The target is a Fic family protein from Lactobacillus.

Target sequence: MQFMLSNLDRPVDLDLVKEYNRIVCESLCDKPGEIRSYPVSITGTDYKPGMPAIGKIEEVLRLAKEIDHPIKQGFYLFDHIAREQWFNDGNERTAQLVANHVFVQNNAAMRAVPVEERENFWHKLVKFYETGQQDDLNDFLYKTSIGIMQGGLTMEKTREIEERNRKWLGLE

Starting binder sequence: MSEKAKFLLEKAEKFIEVMDIKNYDIEIEETEDGDEVKVYVTDYDSGRIIIFRVDKDDWWSFKVVKR

Predicted starting complex, target first:
Amino acid sequence: MQFMLSNLDRPVDLDLVKEYNRIVCESLCDKPGEIRSYPVSITGTDYKPGMPAIGKIEEVLRLAKEIDHPIKQGFYLFDHIAREQWFNDGNERTAQLVANHVFVQNNAAMRAVPVEERENFWHKLVKFYETGQQDDLNDFLYKTSIGIMQGGLTMEKTREIEERNRKWLGLE
Amino acid sequence: MSEKAKFLLEKAEKFIEVMDIKNYDIEIEETEDGDEVKVYVTDYDSGRIIIFRVDKDDWWSFKVVKR
């Protein structure tokens, strides 16, 4: 993601989050990069997010900066962007990019959901939307991510974790 | 190629793939005794260098810096 690396020094503020939404929406979304001004439905669930408010969004972004652990900070932002549906479309993809911005900015990780896990990811995401419970989703994201973990692992331990996670997911 | 260098190249290649880095060079740096290995990914489009490192005790990490 060239935009992320080129802008890696930028703090995660509302302007940055809007830029990520513009990127994921390209030409296919209504009013890319604009905070939603009408109700939305989420395919596959009866959960209805409330209307976003700029004041609440700014408070979420402020509180996120107080979270010391980069992985926790990224997941905090993911949770709010996705479940609250800040934009008309592309909210989940925007949330993933914002979380990775925090991870890479802090040399902590780089995470992506493998293609073969996208259906399982959707099921975990819908459960999170309906219940507000993030733990199952976070555990799934942590275990399925293809990425680089910062901090204090040996090569051997890293390979053991990767192999265990592949077996846990049925990926070989 | 050393086992440390192979490990770091695998991580660097995954980073390049996930980040969709298109214009880059890779450089491998090993100490004479083989105790420390670094892999540098220079991304010409962003102006960043991603440094992957393994030390003598097999601990590894990465860091993103400006060129």

Every structure and every verdict on binding here comes from computation, not from experiment.

What does F7R/K14L do to the starting binder, the initial template? In helix 1, F7 rests on target M155 and T158, while K14 grazes target M110.

Result: The pair is predicted to be neutral, so the template stays. R7 only brushes target M155, which also loses binder K4 and V54, and L14 remains marginal. The contacts do not explain why these losses cost so little.

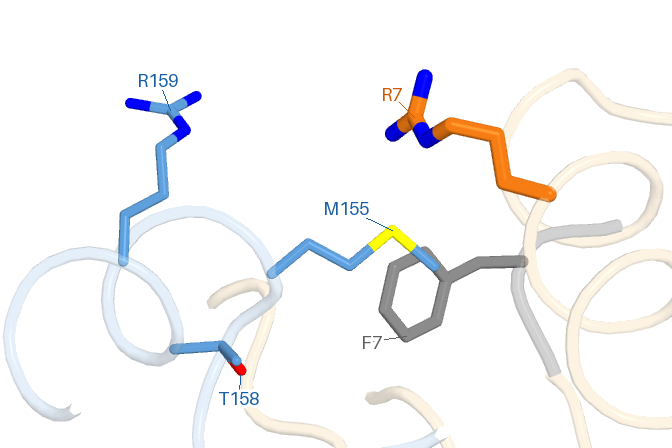
F7R beside target M155, T158 and R159, with the old side chain gray, the new one orange and target residues blue. Dashes in these pictures mark polar contacts in a single prediction; some don't hold up in repeat predictions, and the text doesn't count them.

How does F7Y/D43R/F52N fare? Besides F7, it replaces D43 in strand 2, which skims target L5, and F52 in strand 3, which has no stable target contact.

Result: It ranks far worse, with no reliable binding pose. A polar asparagine at 52 may weaken the binder's own core, though no mutation is isolated.

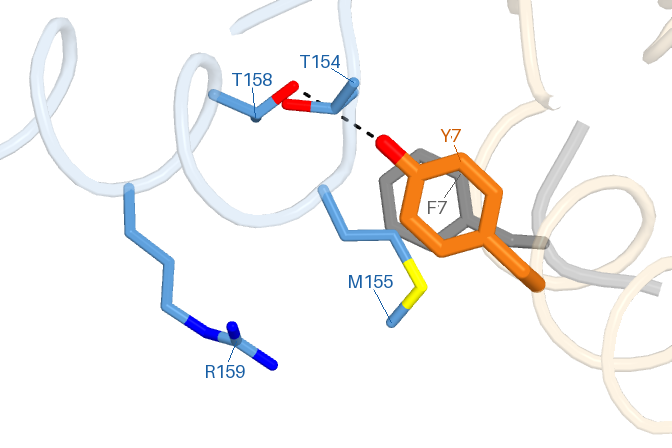
F7Y near target T154, M155, T158 and R159.

What about F15M/K63M? F15 in helix 1 lies against target M110, and K63 in strand 4 against target N107.

Result: Predicted affinity is far lower, and the binder cannot be placed with confidence. Flexible methionine may be a poor substitute for a rigid ring at 15, but K63M could also contribute.

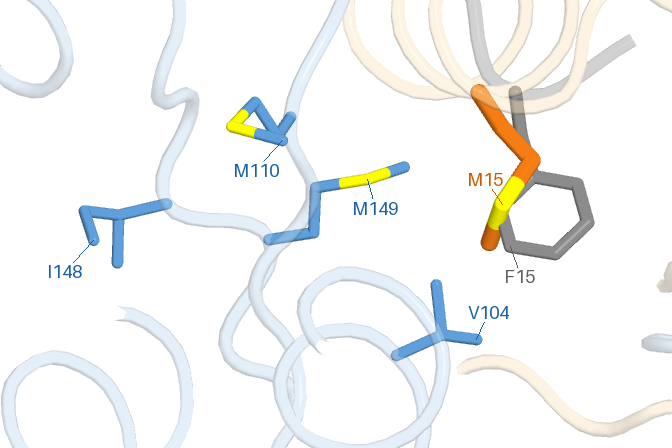
F15M among target V104, M110, I148 and M149.

What follows from F15L/D58E/F62M? F15 touches target M110. In strand 4, D58 packs and forms a backbone hydrogen bond with target M155, and F62 covers target N107, A108 and A109.

Result: The variant is predicted to be severely damaging, and no convincing complex emerges. Removing two aromatic rings together plausibly leaves too little hydrophobic contact.

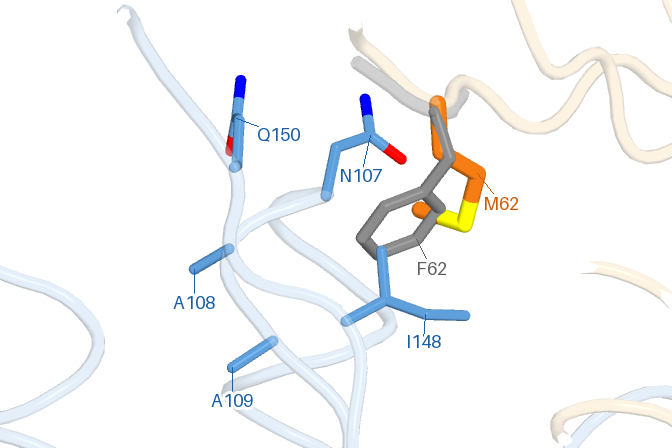
F62M, laid onto the template's pose, near target N107, A108, A109, I148 and Q150.

What is the effect of V18N/F62W/K66I? V18 in helix 1 meets target M110, F62 covers target N107 to A109, and K66 in strand 4 makes a salt bridge with target D9.

Result: It is predicted to diminish binding sharply, leaving the pose uncertain. Added polarity at 18, extra bulk at 62 or the removed charge at 66 could each be responsible.

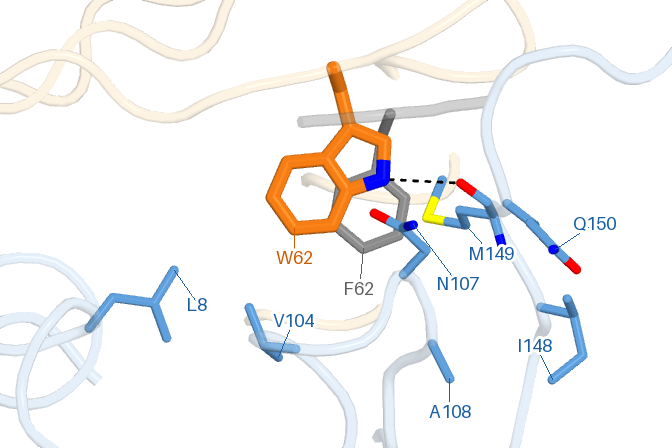
F62W near target L8, V104, N107, A108 and M149.

How does E10R/F52R/K63A compare? Neither E10 in helix 1 nor F52 holds a steady target contact, while K63 leans on target N107.

Result: This variant ranks far below the template and yields no dependable pose. If F52 supports the fold, a charge there would be disruptive, although the other mutations cannot be excluded.

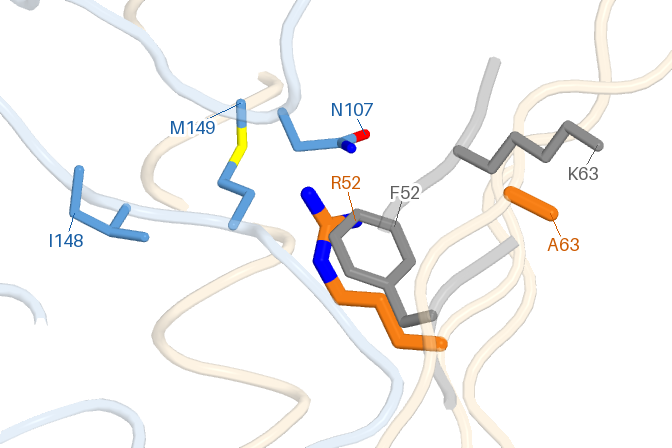
F52R and K63A with target N107, I148 and M149.

What happens with K4F/F52Y/D58A? K4 in helix 1 and D58 both touch target M155, D58 also through its backbone, while F52 has no persistent partner on the target.

Result: The combination is predicted to be deleterious, and its placement is unclear. Alanine can still make backbone hydrogen bonds, so the cost may lie in side-chain packing or the fold.

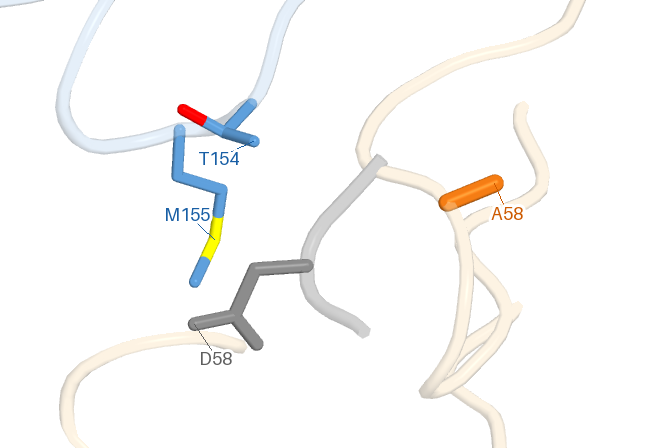
D58A, laid onto the template's pose, beside target T154 and M155.

Where does K14E/W59F/W60F land? K14 grazes target M110. In strand 4, W59 lies along target G152, L153 and T154, while W60 pairs its backbone with target L153 and both packs and hydrogen-bonds with target T158.

Result: It is predicted to boost binding greatly and becomes the template. F59 keeps the same neighbors. F60 gives up target T158 but packs on target M149 and pairs with the backbones of both G152 and L153. Binder V18 shifts from target M110 to R111, and binder R48 gains a hydrogen bond to the backbone of target S6. Smaller rings may let the strand seat more closely. E14 sits near the like-charged target E162, so its contacts suggest no benefit, but credit cannot be divided.

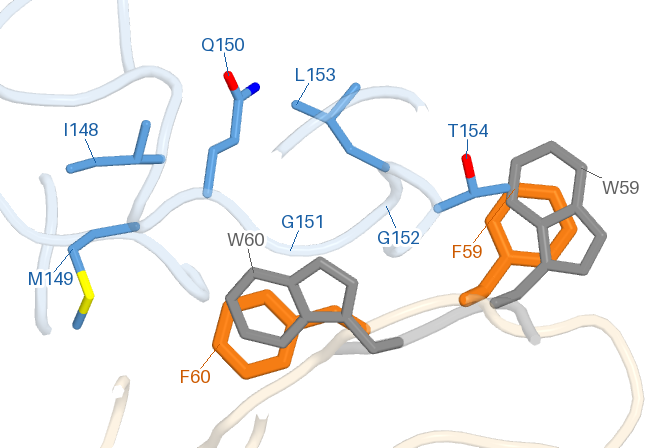
W59F and W60F along target residues I148 to T154.

What does F15L/V64I do to this template? F15 now contacts target L5, V104 and M149, and V64 in strand 4 contacts target L5 and L8.

Result: The variant ranks far worse, without a trustworthy pose. Both mutations preserve hydrophobicity, so shape probably matters here. Every variant replacing F15 so far has fared badly, though always alongside other changes.

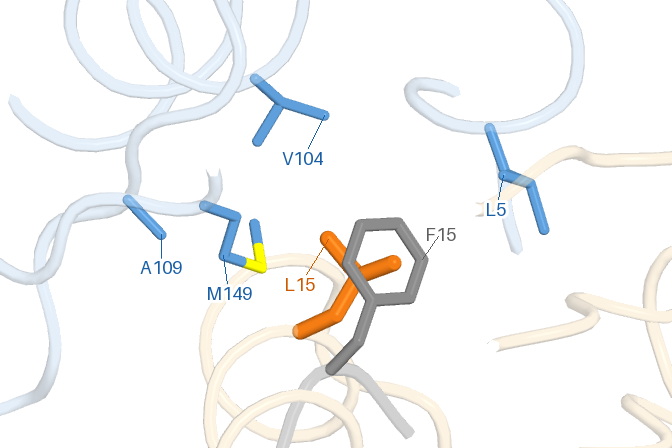
F15L among target L5, V104, A109 and M149.

How does E14R/F60P turn out? E14 lies near target E162, while F60 packs on target M149 and pairs with the backbones of target G152 and L153.

Result: Predicted affinity is much lower. R14 reaches target I146, and P60 touches target T154 and M155 but makes neither backbone bond. Proline lacks an amide hydrogen and distorts strands, which likely outweighs any relief of charge repulsion.

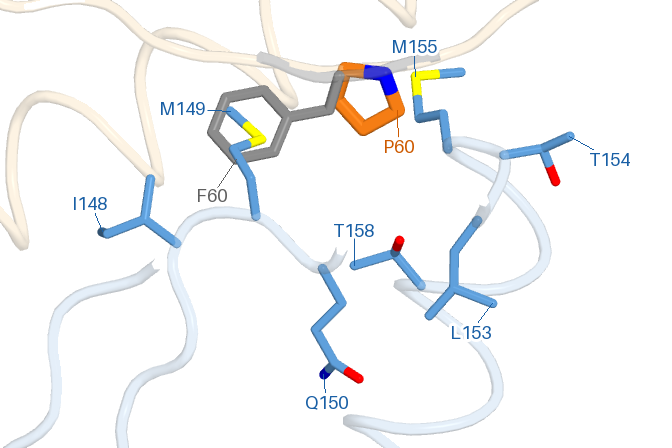
F60P near target M149, L153, T154, M155 and T158.

What comes of F60W/S61D? F60 sits on target M149 with its backbone paired to target G152 and L153, and its strand neighbor S61 only brushes target N107 and G151.

Result: The pair is predicted to be advantageous and is carried forward as the template. W60 keeps the pairing, spreads over target M149, Q150 and G151, and hydrogen-bonds to target T158. D61 packs and hydrogen-bonds with target N107. Tryptophan offers more surface and a donor that phenylalanine lacks, so either mutation could help. Its return suggests that the earlier large gain did not depend on W60F.

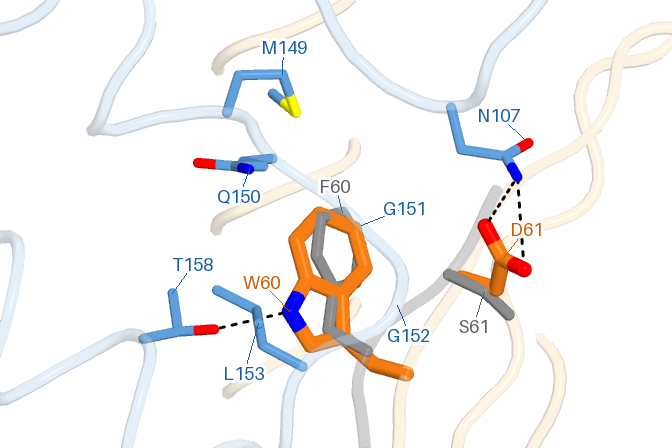
F60W and S61D with target N107, M149 to L153, and T158.

How does E3R/M19F/D43G perform? In helix 1, E3 has no lasting target contact and M19 packs on target M1, M4 and L5. D43 skims target L5.

Result: It ranks better and takes over as the template. F19 keeps those three partners, adds target V104 and forms a backbone hydrogen bond with target M1. R3 just reaches target M155, and G43 makes no steady contact. A ring filling this hydrophobic patch is the likeliest explanation, though it is not tested alone.

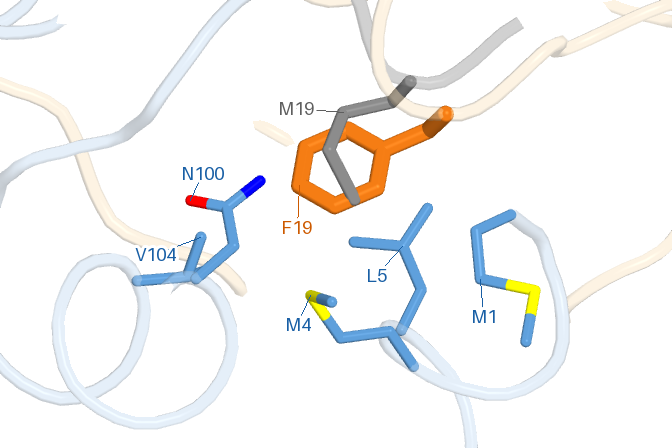
M19F among target M1, M4, L5, N100 and V104.

What about E10K/F59L/F62N? In this template E10 forms a salt bridge with target R159, and F59 packs on target L153 and T154. F62 lies on target V104, N107 and A108, with a backbone hydrogen bond to N107.

Result: These mutations are predicted to be strongly deleterious. K10 loses the salt bridge, L59 keeps its partners, and N62 merely grazes target M149 and Q150. Reversing a paired charge and replacing a well-packed ring with a small polar group probably both hurt.

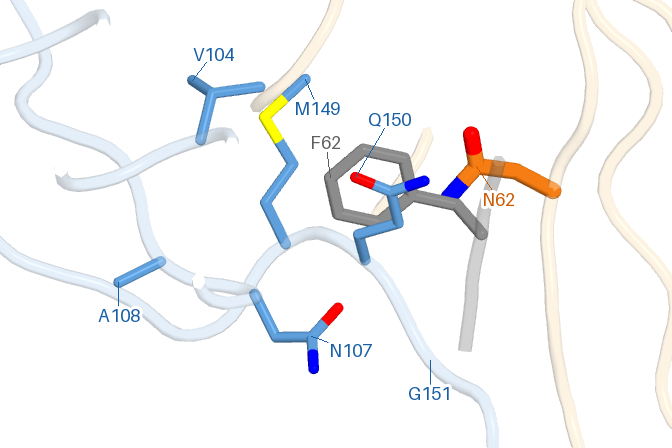
F62N near target V104, N107, A108, M149 and Q150.

What does D58E/F59L change? D58 packs and pairs its backbone with target M155, and F59 rests on target L153 and T154.

Result: Predicted affinity is lower. Both positions keep their contacts and L59 adds target G152, but binder W60 loses target M149. The contacts give no clear cause, although a subtle shift of the strand is possible.

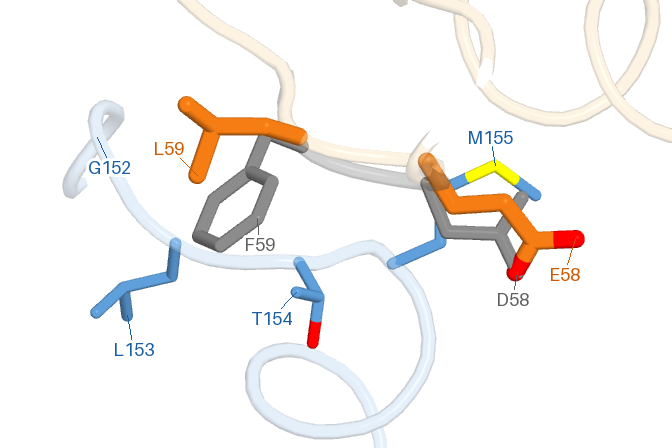
D58E and F59L beside target G152, L153, T154 and M155.

How does F7I/F59L/D61H fare? F7 packs on target M155, T158 and R159, and F59 on target L153 and T154. D61 now only lightly touches target N107, G151 and G152.

Result: The variant ranks much worse, and the binder shifts position. I7 moves to target L153, L59 moves to target K157 and I161, and H61 skims target Q150. Binder E10 loses its salt bridge, and binder K11 its hydrogen bond to the backbone of target I148. The two rings may help hold the binder in register, though H61 could also disturb it.

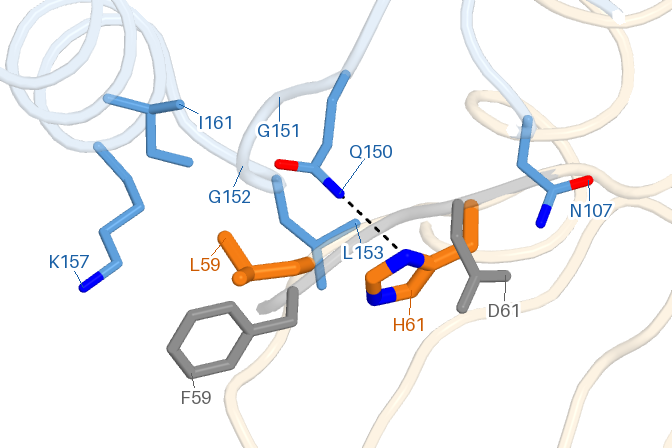
F59L and D61H with target N107, Q150, L153, K157 and I161.

What results from F19V/I21M/W60V? F19 contacts target M1, M4, L5 and V104, and I21 in the following loop touches target L5. W60 spans target M149 to G151 and hydrogen-bonds with target G152, L153 and T158.

Result: It is predicted to diminish binding greatly. V19 and M21 barely reach the target's N-terminus. V60 keeps the backbone pairing and touches target M155, but loses tryptophan's packing and its bond to target T158. Valine is probably too small at one or both sites.

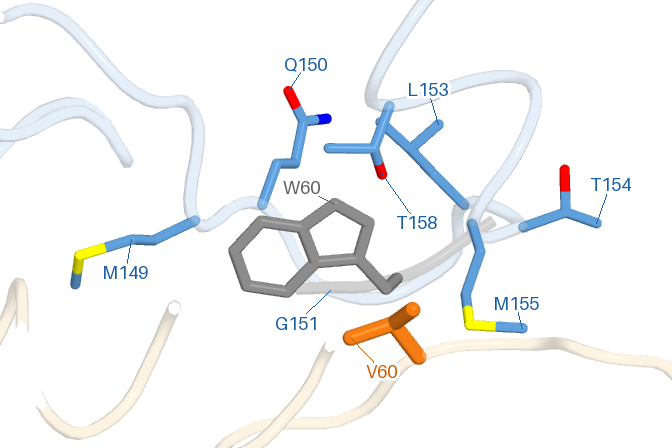
W60V near target M149, Q150, G151, L153, M155 and T158.

What is the effect of V18Q/F19Y? V18 packs on target R111 and M149, while F19 sits among target M1, M4, L5 and V104.

Result: The pair is predicted to be highly damaging. Q18 keeps target R111 but loses M149. Y19 retains target V104 and the backbone bond to M1, and hydrogen-bonds to target N100, yet no longer packs on M1, M4 or L5. Binder R48 and K66 gain salt bridges with target D9, but these apparently cannot offset polar groups entering hydrophobic sites.

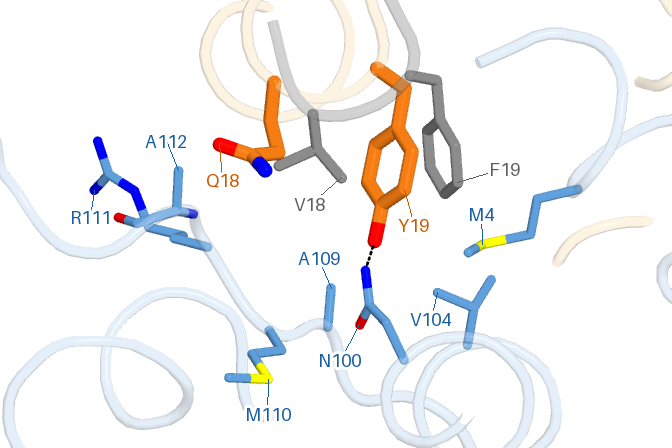
V18Q and F19Y with target M4, N100, V104, M110 and R111.

The best design overall carries E3R/K14E/M19F/D43G/W59F/S61D. It ranks far better than the start and has a confidently predicted interface.

Final binder sequence: MSRKAKFLLEKAEEFIEVFDIKNYDIEIEETEDGDEVKVYVTGYDSGRIIIFRVDKDDFWDFKVVKR

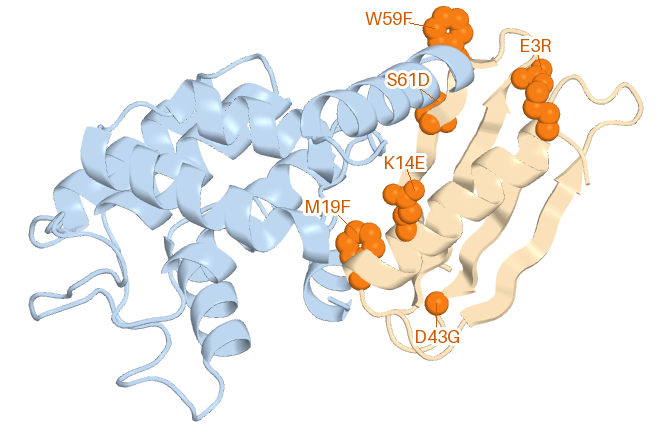
The final complex, with the target pale blue, the binder pale orange and side chains that differ from the start as orange spheres.

The predictions favor a binder that lays a strand along target G152 to M155, paired through the backbones of binder residues 58 and 60. Position 60 needs a large aromatic, with tryptophan also bonding to target T158. Phenylalanine is favored at 59, against target L153 and T154, and at 62, against target V104, N107 and A108.

On the helix, they favor phenylalanine at 15 for target A109 and M149, a small hydrophobic residue at 18, and phenylalanine at 19 for target M1, M4, L5 and V104. Binder I21, R48 and V64 surround target L5, and E10 complements target R159. F7 covers target M155, T158 and R159, though one variant tolerates its replacement.

The predictions argue against proline in the pairing strand, smaller side chains at the aromatic anchors, polar groups at 18 and 19, and replacing F52, which may support the fold. Because every variant combines mutations, these preferences remain inferences about individual positions.